# Nanobody mutations at the helical face of an acyl carrier protein

The nanobody covers a largely helical surface of an acyl carrier protein from Lactobacillaceae, where exposed hydrophobic side chains lie among acidic ones. All structures and binding changes here are a computational model's predictions, not observations.

Target: MTRAEIFDKIADIIADRFETDRDQINEQLNFKKDLDADSIDFVEFVLELEDTFNAEISDEDAEKLMTVGEVVDYIVAHQTEDK

Starting nanobody: QVQLVESGGGLVQAGGSLRLSCAASGISSSKILMAWYRQDPGKQRALVARIIFITMTDYDDSVKGRFTISRDNAKNTVHLQMNSLKPEDTAVYYCNAYDFREREDYWGQGTQVTVSS

Modelled complex:
Amino acid sequence: MTRAEIFDKIADIIADRFETDRDQINEQLNFKKDLDADSIDFVEFVLELEDTFNAEISDEDAEKLMTVGEVVDYIVAHQTEDK
Amino acid sequence: QVQLVESGGGLVQAGGSLRLSCAASGISSSKILMAWYRQDPGKQRALVARIIFITMTDYDDSVKGRFTISRDNAKNTVHLQMNSLKPEDTAVYYCNAYDFREREDYWGQGTQVTVSS
Repeated sequence: MTRAEIFDKIADIIADRFETDRDQINEQLNFKKDLDADSIDFVEFVLELEDTFNAEISDEDAEKLMTVGEVVDYIVAHQTEDK
Repeated sequence: QVQLVESGGGLVQAGGSLRLSCAASGISSSKILMAWYRQDPGKQRALVARIIFITMTDYDDSVKGRFTISRDNAKNTVHLQMNSLKPEDTAVYYCNAYDFREREDYWGQGTQVTVSS
């Protein structure tokens, strides 16, 4: 998947889970500051990322993901498309 | 089967400290929230503190700055450091684990914390 395609998928997930207009979602968006996401919301988001991208996101890596752009970068760097 | 074992409760004078510990066993999930709740007589359990992942924490406003939740490297052991204790902190404290994949809550038996004036 291209980086743009990954962003679009992630943005769609964010719009649905956090009830945010799709056009408000950009790479600088911060989950805690801008979306007021609590820790439960964020874990459920991480789980959906794992399922969507067939990825395993460690607890250590997950808690470092502060912005949408950081999530996109993480998925780009850790894509497992060998199947 | 999941087991949560609490320890560290007891009687302490106001201004004192206690450290609660909870060891969880039998959990197979990789994504688990751990928390401490308190229960006053006749009321529902109320969240005191919770920790997700390794350092992502939430606290009830009444304990912020006084209580610290932490998780060991073993990741299924959680602690509640309770400083500057007040008589109103007196309650039964319950360890809770929530499995995000199984959508199941698990509870310890509770440990009594009593803060005397």

Numbering runs sequentially along each chain, without an antibody scheme. One target helix presents I40, V43 and L47, with E44 and E50 alongside; a short loop then leads to D59, E60 and E63 on the next. Each mutant is built on, and compared with, the best design so far, called the reference.

Mutant 1. T55→V/R101→H comes out behind in the prediction. In the reference, T55 of CDR2 hydrogen-bonds to the target's E63, while R101 of CDR3 rests on the target's L47 and forms salt bridges with its E50 and D51. Valine lacks the hydroxyl, and histidine is shorter and mostly uncharged. The mutant has no reliable pose, and either mutation could be responsible.

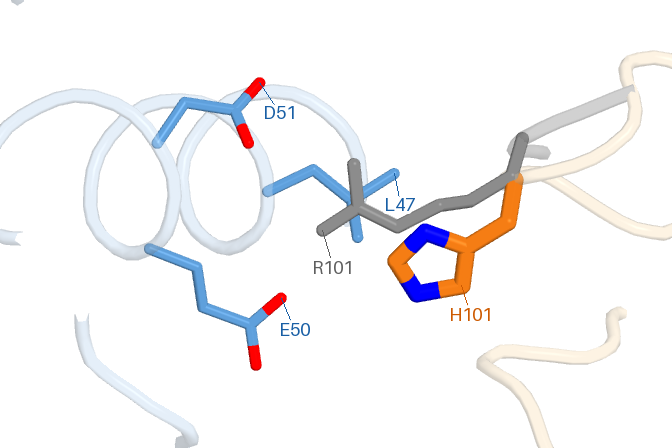
R101→H beside target L47, E50 and D51, with the old side chain gray, the new one orange and the target's residues blue. Dashes in these pictures mark polar contacts in a single prediction; the description keeps to bonds found in a majority of the models.

Mutant 2. The prediction puts R50→P, in CDR2, behind. Arginine pairs with the target's D38 and lies against its I40, whereas proline holds no stable contact. Binder I52 and M56 also lose packing on target I40 and S39, respectively, so proline may disturb its neighbors too.

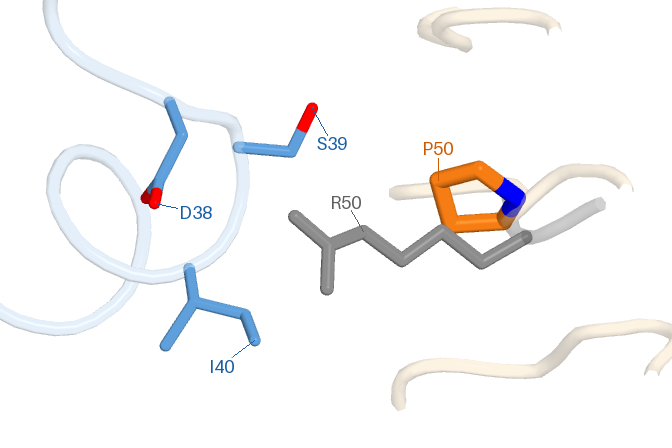
R50→P with target D38, S39 and I40.

Mutant 3. L33→V, in CDR1, comes out about level. The shorter valine no longer reaches the target's I40, and binder I52 and M56 lose some packing as well. These losses carry no clear predicted cost, and the reference stays.

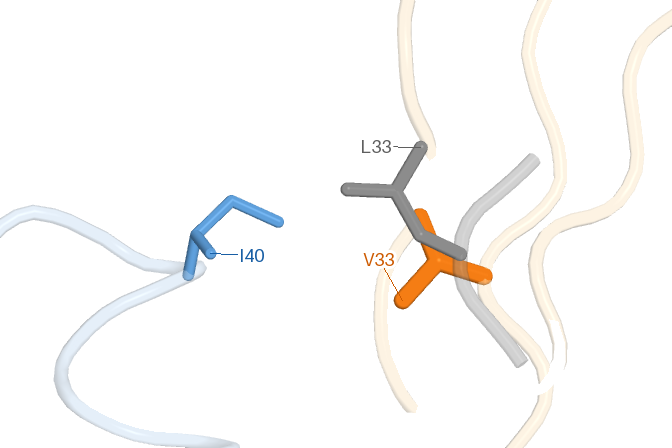
L33→V with target I40.

Mutant 4. S29→G, also in CDR1, comes out ahead in the prediction and becomes the reference. Serine has no stable target contact, and glycine only grazes the target's D59. However, the backbone of binder K31 gains a hydrogen bond to D59 and binder I54 now packs against target E63, although R101 loses its salt bridge to target D51. Glycine's backbone freedom may let the loop settle better.

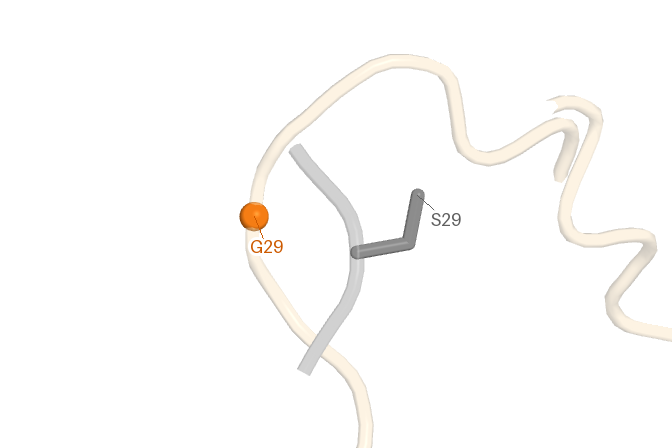
S29→G, with the old binder laid onto the new pose and no target residue near enough to draw.

Mutant 5. With S30→K, the design falls behind in the prediction. This CDR1 serine brushes the target's D59, but lysine finds no lasting partner despite its complementary charge. Binder R101 regains target D51, while K31 loses its backbone bond to D59 and R103, in CDR3, loses a salt bridge to target E44. Those indirect losses may outweigh the gain.

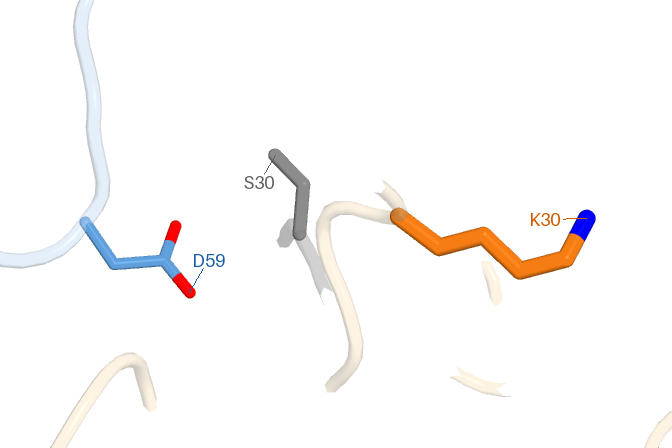
S30→K with target D59.

Mutant 6. S30→N leaves the prediction essentially unchanged. The asparagine turns a glancing contact with the target's D59 into a hydrogen bond, but an exposed bond may do little more than replace one to water. Serine is kept.

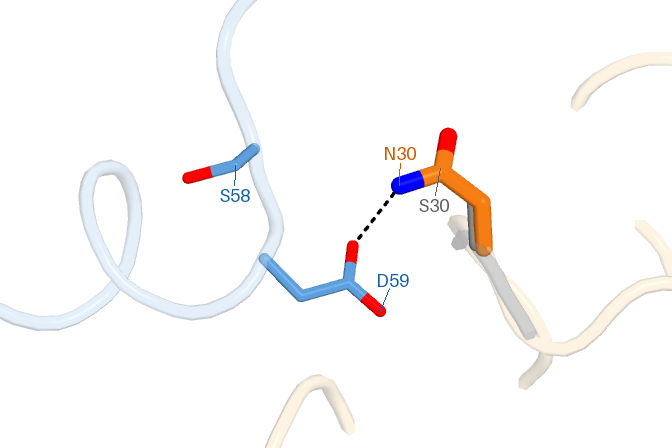
S30→N with target S58 and D59.

Mutant 7. M56→R, in CDR2, finishes roughly even with the reference. Arginine keeps methionine's packing on the target's F42 and E63, gives up its S39 and hydrogen-bonds to the backbone of its L65. Binder I52 also loses target I40. The gains and losses appear to cancel, and methionine stays.

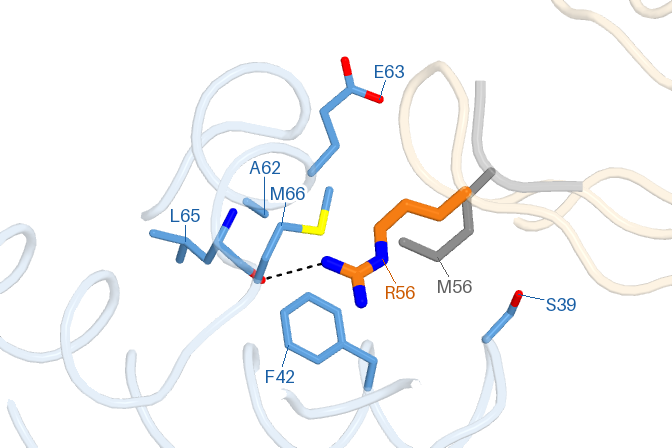
M56→R with target S39, F42, A62, E63, L65 and M66.

Mutant 8. The CDR2 pair I52→V/F53→L moves ahead in the prediction, and both mutations are carried forward. Valine keeps the target's S39 but lets go of its I40 and V43. Leucine retains target V43, D59 and E63, without phenylalanine's contacts to F42 and A62. Smaller side chains may fit more comfortably between the helices, but the lost contacts do not explain the gain, and neither mutation can be credited alone.

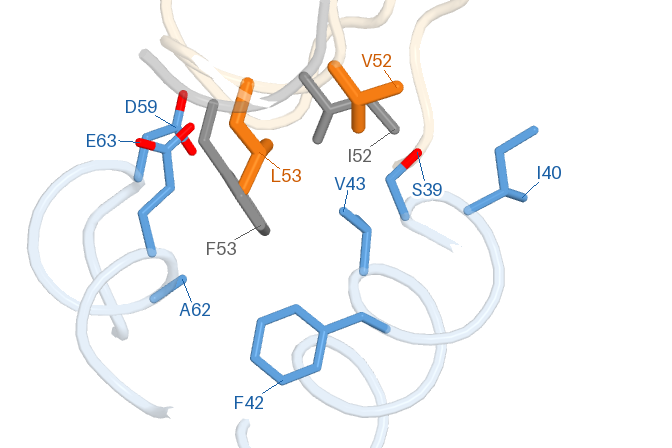
I52→V/F53→L with target S39, I40, F42, V43, D59, A62 and E63.

Mutant 9. L53→P comes out far behind in the prediction. Where leucine packs against the target's V43, D59 and E63, proline only skims V43 and D59. Binder I54 picks up target F42 and V43, but K31 trades its backbone bond to D59 for packing, and L33 and R50 both lose target I40. A short, rigid residue here seems to shift the whole interface.

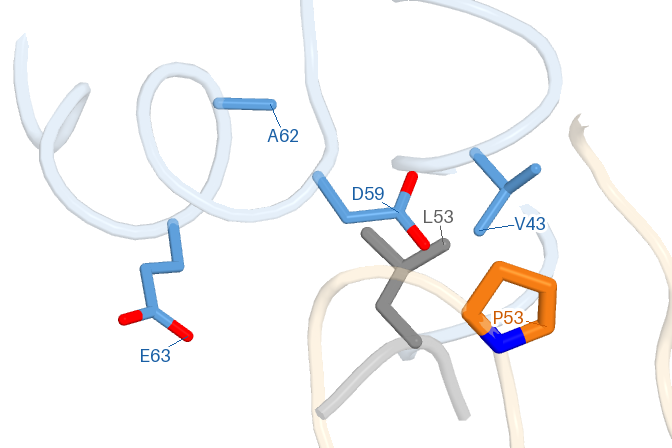
L53→P with target V43, D59, A62 and E63.

Mutant 10. The prediction places L33→Y ahead, making it the new reference. Tyrosine packs on the target's I40 just as leucine does, so no new partner accounts for the gain. Its broad ring may cover that hydrophobic side chain more fully, with a benefit that neither leucine nor valine offers.

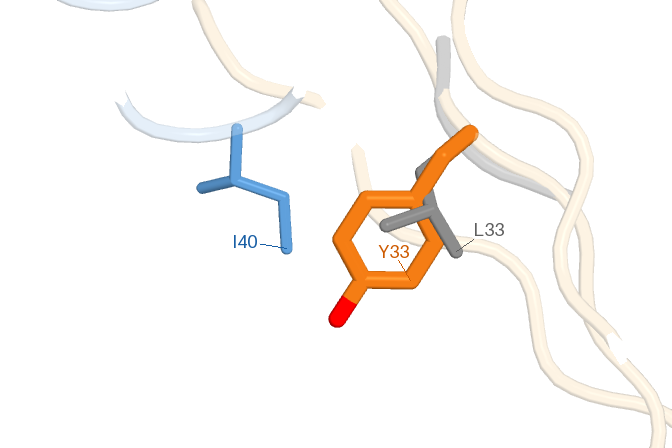
L33→Y with target I40.

Mutant 11. Y33→R/V52→Y lands far behind in the prediction. Arginine at 33 loses hold of the target's I40, while tyrosine at 52 extends from target S39 onto I40 and V43. Binder M56 and F100 gain contacts too. Losing the ring at 33 or crowding position 52 could each be costly; the added contacts evidently do not compensate.

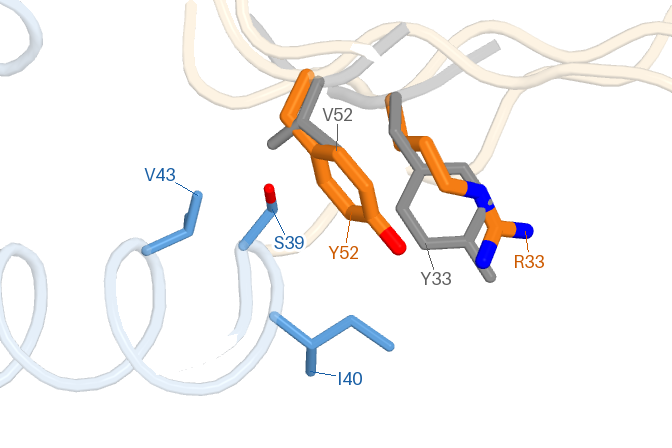
Y33→R/V52→Y with target S39, I40 and V43.

Mutant 12. For I54→D/F100→R, the predicted result is far behind the reference. I54 of CDR2 normally lies against the target's D59, E60 and E63, where aspartate would likely be repelled. F100 of CDR3 covers the target's I40 and V43, a hydrophobic patch ill suited to a charge. No dependable pose emerges, so both explanations remain inferences.

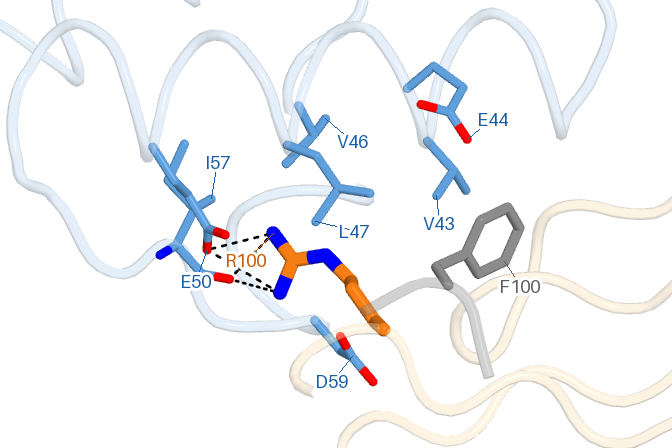
F100→R with target V43, E44, V46, L47, E50, I57 and D59.

Mutant 13. T55→V/F100→Y also comes out far behind in the prediction. It removes the hydroxyl facing the target's E63 and adds one to the ring over the target's I40 and V43. The model cannot place this mutant with confidence. Sharing T55→V with mutant 1 casts suspicion on the valine, but that mutation is never tested alone.

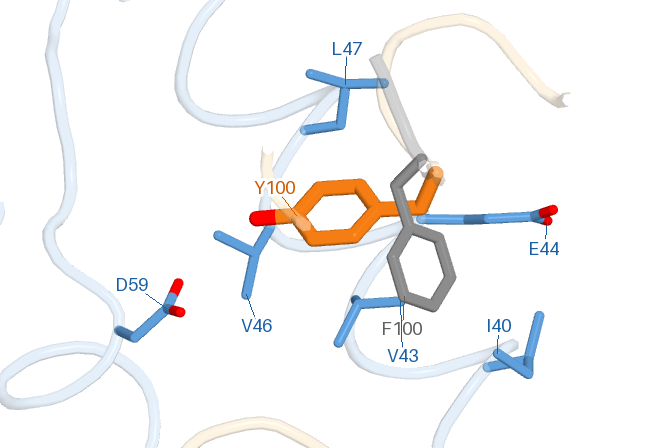
F100→Y with target I40, V43, E44, V46, L47 and D59.

Mutant 14. V52→P/R101→Q drops far behind in the prediction. In the reference, V52 touches the target's S39, and R101 lies on the target's L47 while pairing with its E50. Proline may distort CDR2, and neutral glutamine cannot form the salt bridge. The pose is uncertain, and the two effects cannot be separated.

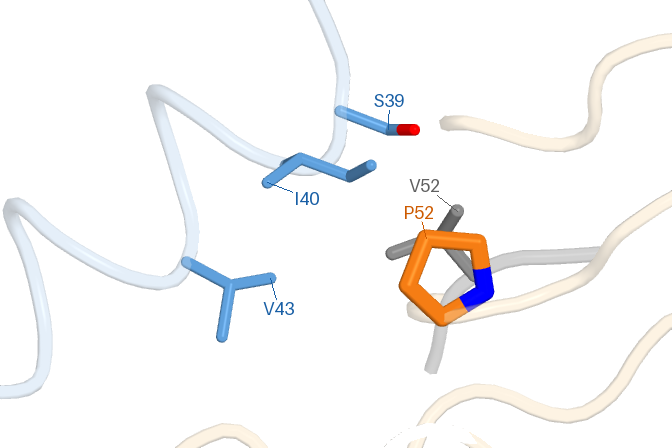
V52→P with target S39, I40 and V43.

Mutant 15. The prediction leaves S30→R/R50→H far behind. Arginine at 30 loses serine's light touch on the target's D59, and histidine at 50 only grazes target S39 and I40, where R50 packs on I40. Binder V52, F100 and R101 gain contacts, but the K31 backbone bond to D59 and the R103 salt bridge to target E44 disappear. This echoes S30→K, though either mutation may contribute.

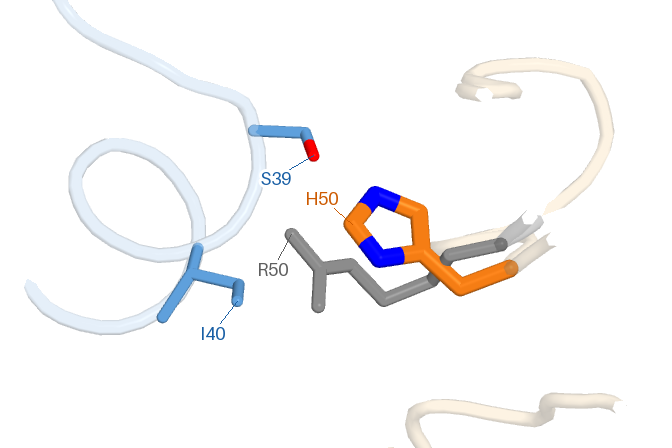
R50→H with target S39 and I40.

Mutant 16. On its own, L53→N comes out far behind in the prediction. Leucine's packing on the target's V43, D59 and E63 gives way to no trustworthy pose. Asparagine is similar in size but polar, which suggests, together with the proline result, that this site needs a hydrophobic side chain with enough reach.

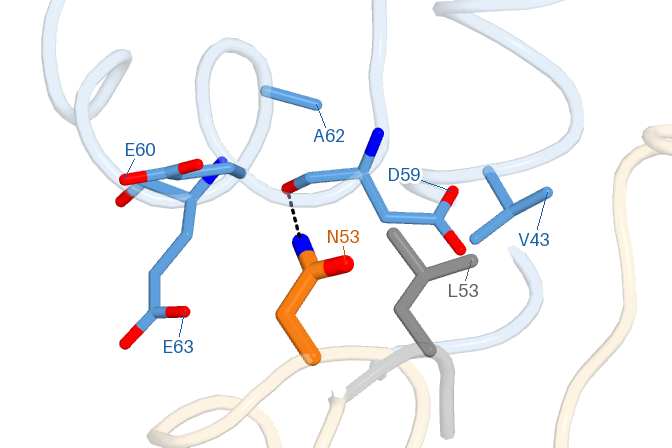
L53→N with target V43, D59, E60, A62 and E63.

Mutant 17. K31→S/I54→S trails far behind in the prediction. K31 of CDR1 lies along the target's L47, hydrogen-bonds to the backbone of its I57 and forms a salt bridge with its D59. Serine has neither that length nor that charge, and at 54 offers little of isoleucine's packing on target D59, E60 and E63. The mutant lacks a credible pose, and either loss could explain it.

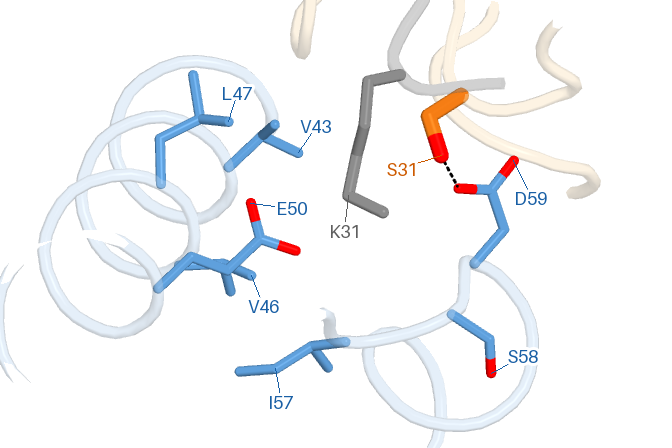
K31→S with target V43, V46, L47, E50, I57, S58 and D59.

The best design overall is mutant 10, which carries S29→G/L33→Y/I52→V/F53→L. It comes out far ahead of the starting nanobody in the prediction, with a confidently modelled interface.

Its sequence: QVQLVESGGGLVQAGGSLRLSCAASGISGSKIYMAWYRQDPGKQRALVARIVLITMTDYDDSVKGRFTISRDNAKNTVHLQMNSLKPEDTAVYYCNAYDFREREDYWGQGTQVTVSS

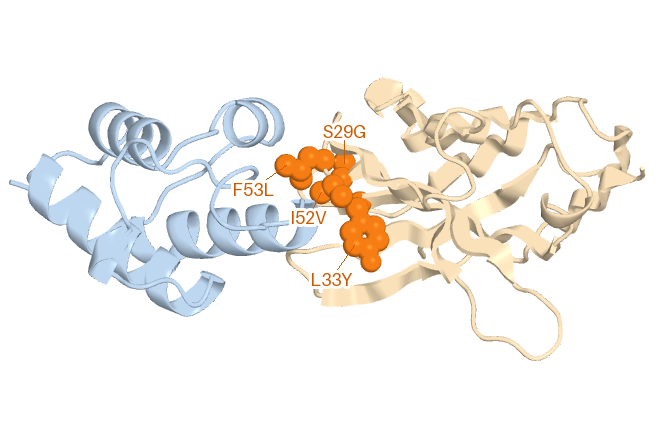
The whole final complex, with the target pale blue, the binder pale orange and the side chains that differ from the start as orange spheres.

On this target, the predictions favor hydrophobic cover for I40 and V43, supplied by tyrosine at binder position 33, leucine at 53 and phenylalanine at 100. Long, positively charged side chains meet the acidic rim: binder K31 pairs with target D59, R101 with E50 and R103 with E44. Binder I54 and T55 hold the target's E63 through packing and hydrogen bonds. Support for keeping K31, I54, T55, F100 and R101 comes from their contacts and from paired mutations only.

The predictions also favor glycine at binder position 29 and, alongside L53, valine at 52, while N30 and R56 are tolerated without gain. They disfavor proline at 50 or 53, asparagine at 53 and lysine at 30. Neither an extra positive charge nor an extra contact is in itself a predicted improvement.